The target is an imm11 family protein from an unclassified Snodgrassella, possibly a single domain of it.

Target sequence: SFDFYRCCGFIVISPRLATLLSSYKDFLKDVQLLDANVVINGQNHSGFKALNILRMLSCIDVDKSDSEPLLANLPDSPLWFTKIVFKQNIVEDFCMARCQESEEHIVMSDKLRQFFIENNIKGIDL

Starting nanobody, numbered sequentially like the target: QVQLQESGGGLVQAGGSLRLSCAASGSPVSEASVTWYRQAPGKQREWVATMIRGGTLIYASSVEGRFTLSRDNAKNTVYLQMNSLKPEDTAVYYCNLYRNRRSYWGQGTQVTVSS

Predicted complex (target, then binder):
């Protein structure tokens, strides 16, 4: 089983991970936990949460990244990135955030990432 | 090139049903993850349900038991069956197809539920 499902800008987490993150300091300032139901082989699994990530940070070094306007006829449209270089040394105090430059991209603090490793969090990226 | 077309929206009274279709071309839906989102006026886009590649279905709690995902591979189409509709289900519904690390979006279909 998996604790973490990710697909195109959304994340669903297991009941186990939801419990761990609910008590992680300041996590709920960045993220709302929304109830989700997971169906595997016709069976319902309750207690899963979808993450509504509220925090926004500037995460992408646009100058070092390759991008083009999403809509070719509207040069001010949102950017679509073919190569992404992330900014170094983000100093804002956060747990989890979406990138302002591309909201499908999600970043975590080093502390939160280490917390996942220490708790053997297993994930699937779709 | 991948293209998506949503259809099946409309005006319905509370308690009624609609079936939305997300018809794809340029990519088989059986090899992708397909997600429905909705957006009501003045609100952020809200995740509704996802059919993950490999068959796992995930529903937001607000629609669980009322909405059902299904797929017809011959028509290359994913359906969202919406039963017991409520006025708060009123929104534009969007389909997203995710395959090979790329997202493709449809233009949306309007669902309006009157009281």
């Amino acid at each position: 089983s998996f604790d973490f499902y990710r697909c195109c800008g959304f994340i669903v987490i297991s009941p186990r991970l939801a419990t761990l993150l609910s008590s992680y300091k300041d996590f709920l300032k960045d993220v709302q936990l929304l109830d989700a139901n997971v169906v595997i082989n016709g069976q319902n699994h309750s207690g899963f949460k979808a993450l509504n990530i509220l925090r926004m940070l500037s995460c992408i070094d646009v100058d070092k990244s390759d991008s083009e306007p999403l809509l070719a006829n509207l040069p001010d449209s949102p950017l679509w990135f073919t190569k992404i270089v992330f900014k170094q040394n983000i100093v804002e105090d956060f747990c989890m955030a979406r990138c302002q430059e591309s909201e499908e991209h999600i970043v975590m603090s080093d502390k939160l990432r280490q917390f996942f490793i220490e708790n053997n969090i297993k994930g699937i990226d779709l | 090139q991948v293209q998506l077309q949503e259809s099946g929206g409309g005006l319905v009274q509370a308690g009624g049903s609609l079936r939305l279709s997300c018809a794809a071309s340029g990519s088989p839906v059986s090899e992708a993850s397909v997600t429905w989102y909705r957006q009501a006026p003045g609100k952020q886009r809200e995740w509704v349900a996802t059919m993950i590649r490999g068959g796992t279905l995930i529903y937001a709690s607000s629609v669980e038991g009322r909405f059902t995902l299904s797929r017809d591979n011959a028509k290359n189409t994913v359906y969202l069956q919406m039963n017991s509709l409520k006025p708060e289900d009123t929104a534009v519904y969007y389909c997203n197809l995710y395959r090979n690390r790329r997202s493709y979006w449809g233009q949306g279909t309007q669902v309006t539920v009157s009281s």

All structures and binding outcomes here are computational predictions, and none has been measured.

The first trial combines R101G, S103W and Y104R in CDR3. Of the old residues only S103 has a steady contact, against target C8. Predicted affinity increases, and this design becomes the parent. W103 hydrogen-bonds to the target's C8 backbone and lies against its G9, R98, E103 and E104, while G101 and R104 only graze the surface. Binder R102 gains a hydrogen bond to the target's F81 backbone, though binder Y37 loses its bond to C8. The broad indole is the likeliest contributor, but the mutations are not separated here.

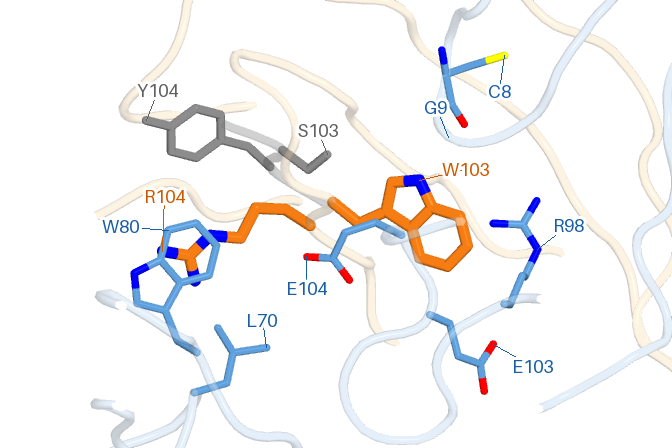
S103W and Y104R near target C8, G9, W80, R98, E103 and E104, with old side chains gray, new ones orange and target residues blue. Throughout, dashed lines are the polar contacts of just the one model drawn; only those that persist from model to model count as bonds in the text.

Next come T35M, Y59H and R104F. Binder T35 skims target C8 and F10, and R104 skims L70 and W80; Y59, in CDR2, pairs its backbone with target N37 and rests its ring on V39. The variant ranks lower. M35 reaches F10 and H59 keeps the backbone bond, but the V39 packing and the bond from R102 to F81 disappear, which may outweigh the gains.

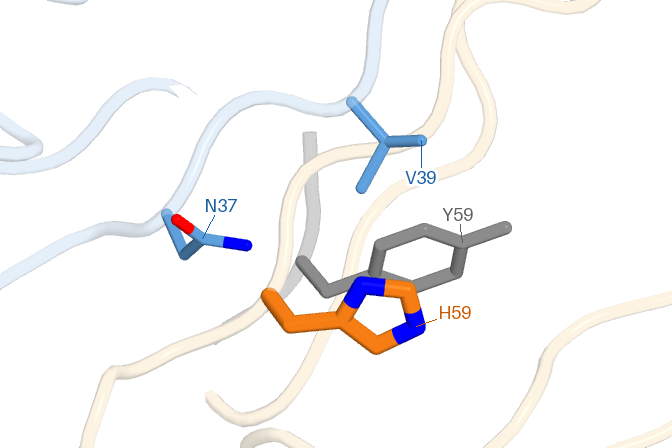
Y59H beside target N37 and V39.

The third trial makes Y59V, Y98W and G101S. In the parent, Y59 covers target V39, Y98 in CDR3 sits on C8 and G9, and G101 brushes E104. The set is probably disfavored by the calculation. W98 spreads across target R6 through G9 and S101 adds little, while V59 keeps its backbone bond but misses V39. Losing that packing may again be the cost.

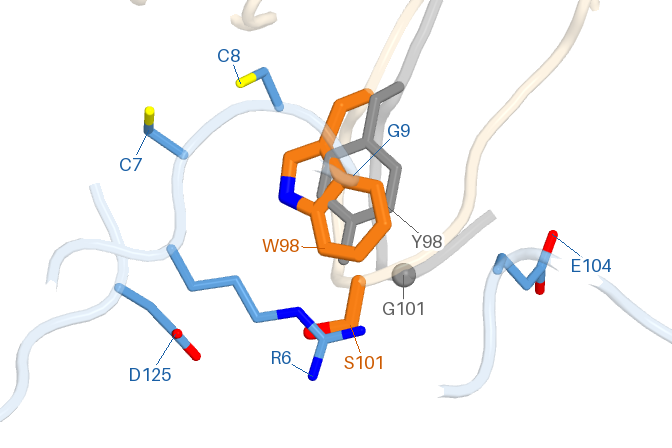
Y98W and G101S with target R6, C7, C8, G9, E104 and D125.

T56K, on its own, changes a CDR2 threonine that lightly touches target V38, V39 and I40. It is predicted to be severely damaging, and no reliable complex emerges. A long, charged side chain plausibly suits this hydrophobic stretch of strand poorly.

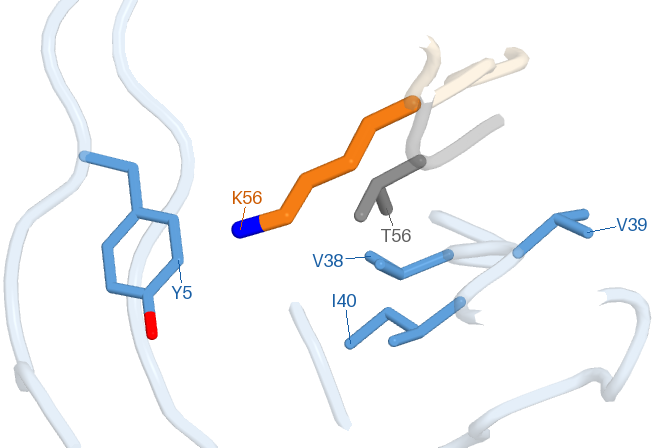
T56K near target Y5, V38, V39 and I40.

T56G, I58L and Y59H all fall along that same target strand, where T56 sits near I40, I58 packs against V12 and V38, and Y59 pairs with N37. Predicted affinity decreases sharply, with no dependable pose to inspect. Removing two β-branched residues could loosen the binder strand that makes the pairing.

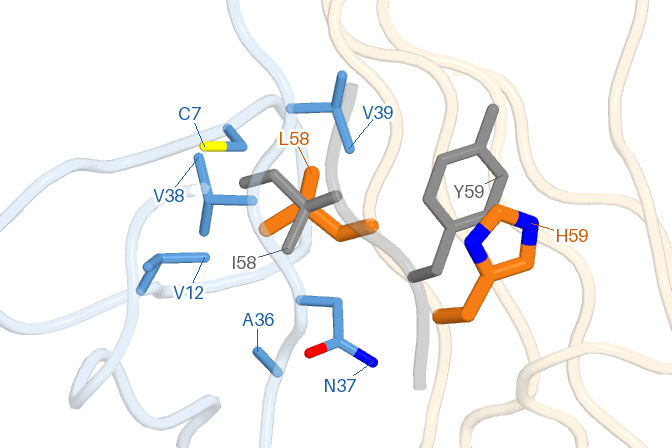
I58L and Y59H with target C7, V12, A36, N37, V38 and V39.

The next trial brings together T35I, I52F and L57Q. T35 lies near target C8 and F10, I52 contacts C7, and L57 pairs with V39 through its backbone. This design ranks far lower and cannot be placed with confidence. Glutamine could make the same backbone bond, so crowding by the larger residues at 35 and 52 is one possibility.

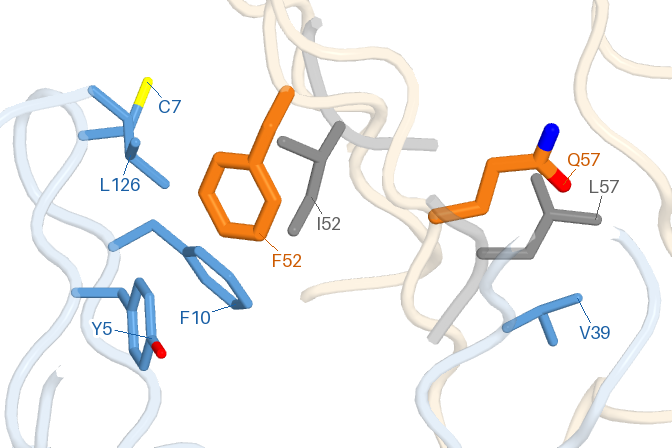
I52F and L57Q with target Y5, C7, F10, V39 and L126.

L57S, Y59D and W103F replace both residues that pair with the target strand, along with the tryptophan lying over target G9 and R98. They are predicted to impair binding greatly, and the docking becomes uncertain. Aspartate offers target V39 little nonpolar surface and phenylalanine lacks the indole NH, so several losses may compound.

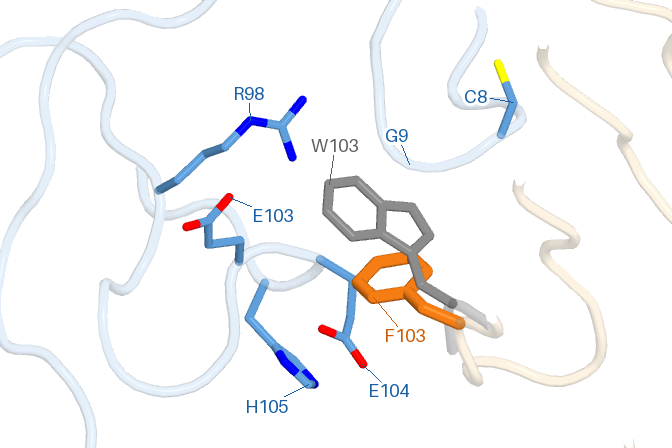
W103F, overlaid on the parent's pose, with target C8, G9, R98, E103, E104 and H105.

Then come S33R, L57E and R102T. S33, in CDR1, touches target C8, and L57 pairs with V39. R102 lies on target W80, hydrogen-bonds to the F81 backbone and forms a salt bridge with E104. The calculation strongly disfavors the combination and settles on no clear pose. Threonine is unlikely to replace arginine's reach and charge, although the other mutations may share the blame.

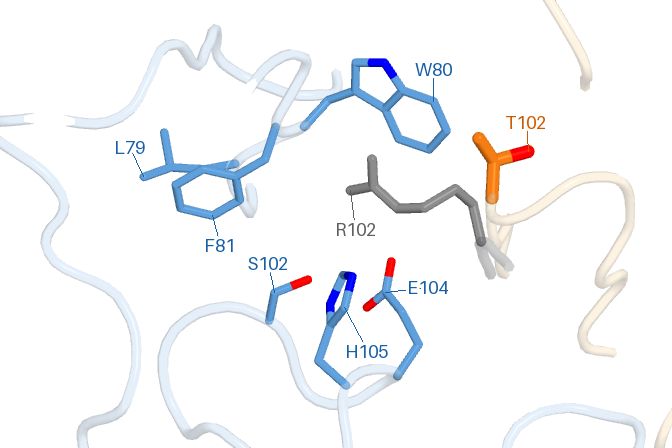
R102T, overlaid on the parent's pose, with target L79, W80, F81, S102, E104 and H105.

Y59K alone replaces the tyrosine that pairs with target N37 and covers V39. Predicted affinity decreases, and the placement is no longer trustworthy. Lysine has the same backbone atoms available, which suggests that the tyrosine side chain itself matters.

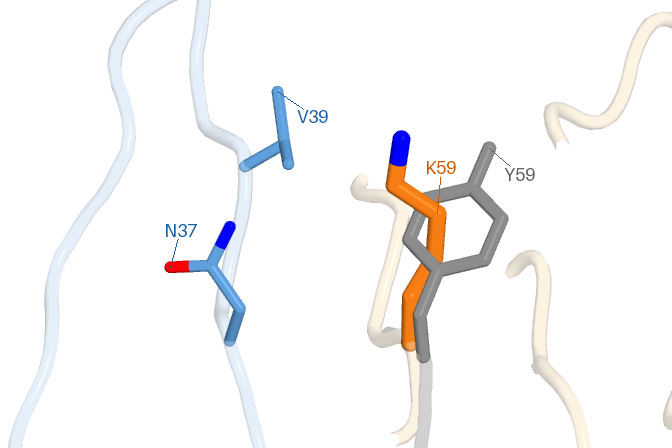
Y59K beside target N37 and V39.

The tenth trial combines T50F, T56M and W103K. T50, in CDR2, packs against target C8 and F10, T56 skims V38 through I40, and W103 spans G9, R98, E103 and E104. The result ranks much lower, without a credible complex. Phenylalanine may be too bulky against F10, and lysine gives up the indole's flat surface.

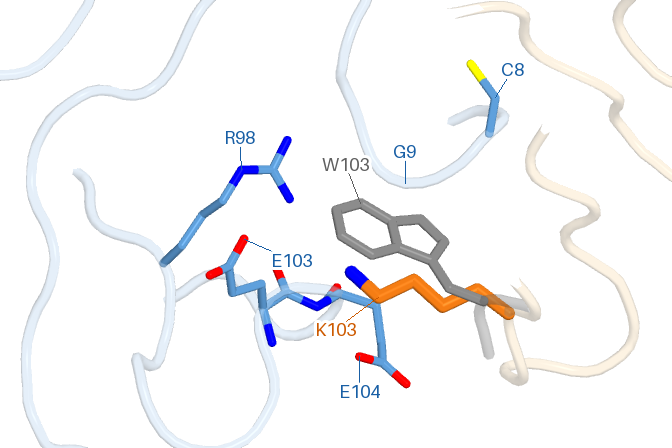
W103K, overlaid on the parent's pose, with target C8, G9, R98, E103 and E104.

T56I comes with W103S and R104Y, which restore two starting residues. T56 and R104 touch the target only lightly, whereas W103 has its broad patch and its bond to C8. The set is predicted to be damaging. The pose shifts, and although I56 packs on target I40, S103 makes only glancing contact, Y104 has no steady partner and R102 loses its bond to F81. A weaker hold by CDR3 seems the likely cause.

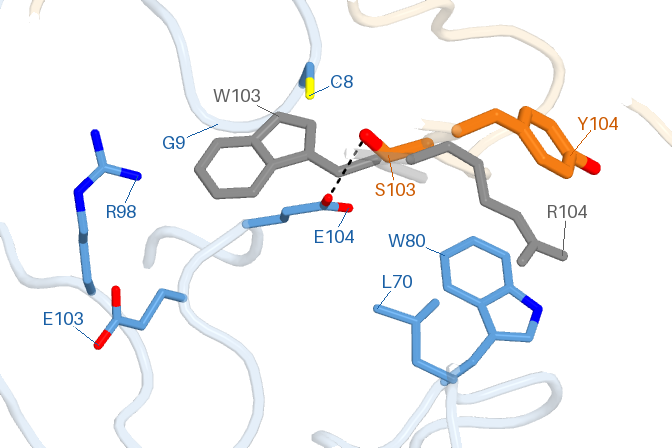
W103S and R104Y with target C8, G9, L70, W80, R98, E103 and E104.

W103R changes only the tryptophan lying against target G9, R98, E103 and E104. Predicted affinity falls steeply, and no convincing pose remains. Despite the two nearby glutamates, positive charge apparently cannot substitute for the indole's shape and packing, and target R98 may repel it.

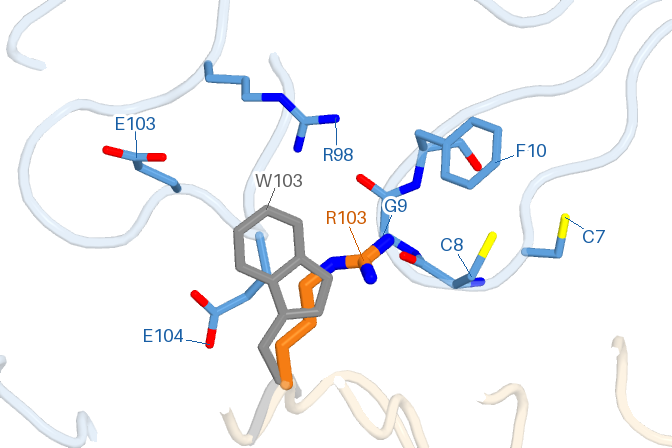
W103R, overlaid on the parent's pose, with target C7, C8, G9, F10, R98, E103 and E104.

The following trial makes S33D, R53S and Y98F. S33 touches target C8, R53 in CDR2 has no steady contact, and Y98 sits on C8 and G9. Together they are predicted to improve binding, and this becomes the parent. D33 forms a salt bridge with target R6, S53 comes close to the same arginine, and F98 keeps the tyrosine's packing. Adding an acid and removing a base near R6 plausibly improves the charge match, though no mutation is tested alone.

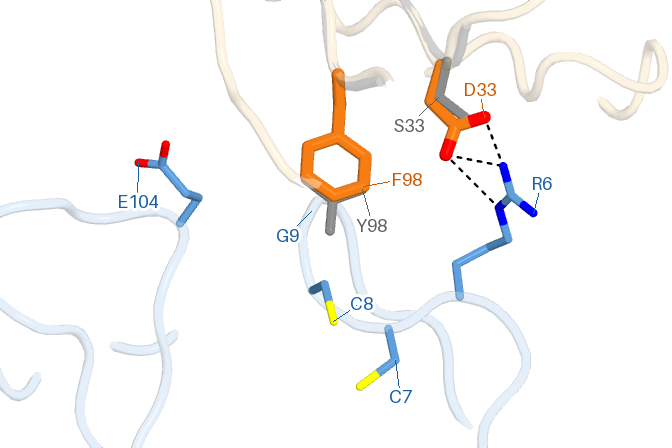
Y98F and S33D with target R6, C7, C8, G9 and E104.

On this parent, T56I, F98Y and W103S alter a threonine now packed against target I40, the ring on C8 and G9, and the tryptophan. The design ranks far lower. I56 retains I40 and S103 hydrogen-bonds to target E104, but the pose moves, Y98 loses G9 and R102 loses its salt bridge. One new hydrogen bond seems poor compensation for the indole's packing.

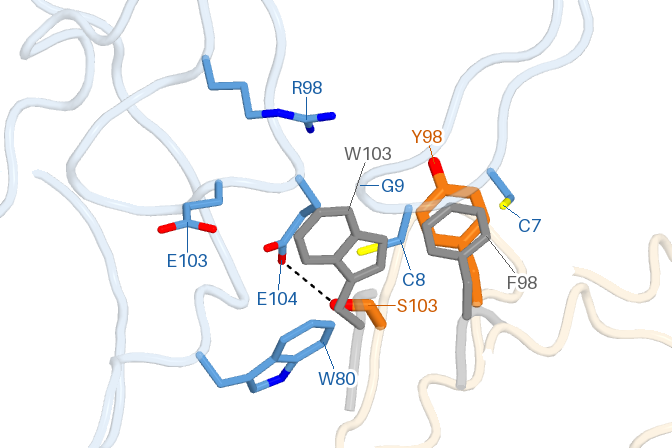
W103S and F98Y with target C7, C8, G9, W80, R98, E103 and E104.

T56S removes just a methyl group from the residue against target I40. It is disfavored by the calculation. Serine only brushes V39 and I40, the binder shifts, and the salt bridge from R102 to target E104 is lost. That small hydrophobic contact may help set the whole orientation.

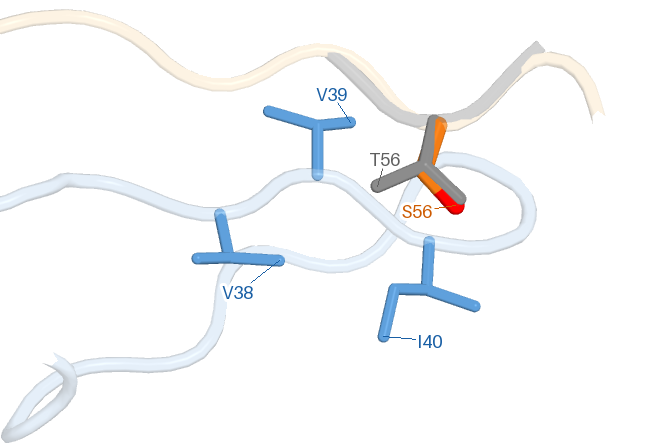
T56S beside target V38, V39 and I40.

G54D places an acid on a CDR2 glycine with no steady target contact. Predicted affinity increases greatly, and the mutation is kept. D54 has no steady contact either. Elsewhere W103 gains a backbone hydrogen bond to target E104, while binder S61 loses its pairing with D35 and F98 leaves C8. These contacts do not explain the gain, which might reflect loop conformation or longer-range attraction to target R6.

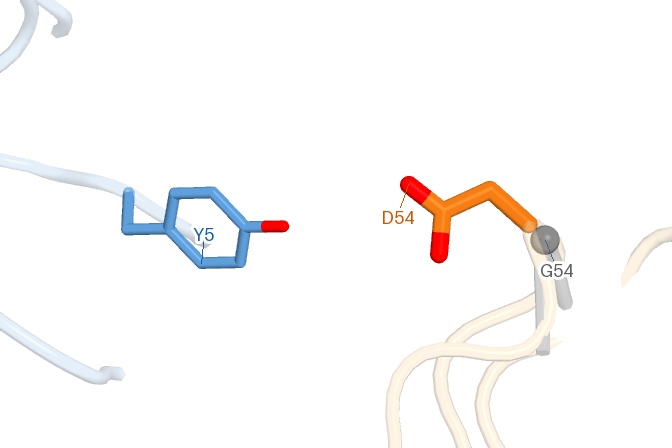
G54D with target Y5.

This design is the best of the run, ranking far above the start with a confidently predicted interface. It carries S33D, R53S, G54D, Y98F, R101G, S103W and Y104R.

Final nanobody: QVQLQESGGGLVQAGGSLRLSCAASGSPVSEADVTWYRQAPGKQREWVATMISDGTLIYASSVEGRFTLSRDNAKNTVYLQMNSLKPEDTAVYYCNLFRNGRWRWGQGTQVTVSS

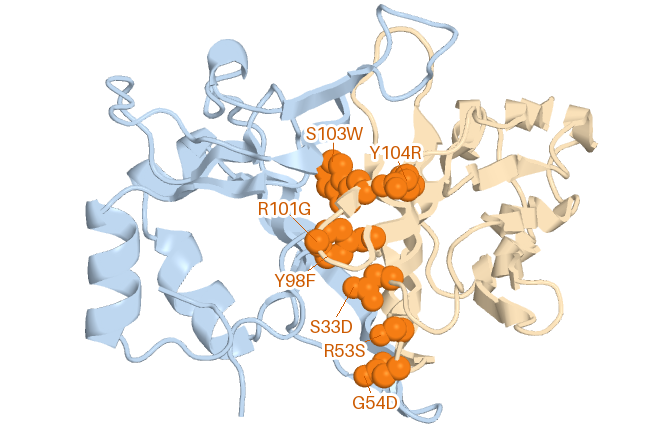
The final complex, with the target pale blue, the binder pale orange and side chains that differ from the start as orange spheres.

The predictions favor a binder that pairs its backbone with target N37 and V39 through positions 59 and 57, with tyrosine at 59 covering V39 and threonine at 56 against I40. Binder W47, T50 and I58 surround target F10. In CDR3 they favor tryptophan at 103 over G9, R98, E103 and E104, an aromatic ring at 98 on G9, and R102 reaching W80, F81 and E104. Near target R6 they favor aspartate at 33 and serine at 53, which hydrogen-bonds to it in the final model, along with an indirectly acting aspartate at 54. The clearest things to avoid are lysine at 56 or 59, serine at 56 and arginine at 103; every other replacement of T56, Y59 or W103 also ranks lower, or probably so, though only in combinations.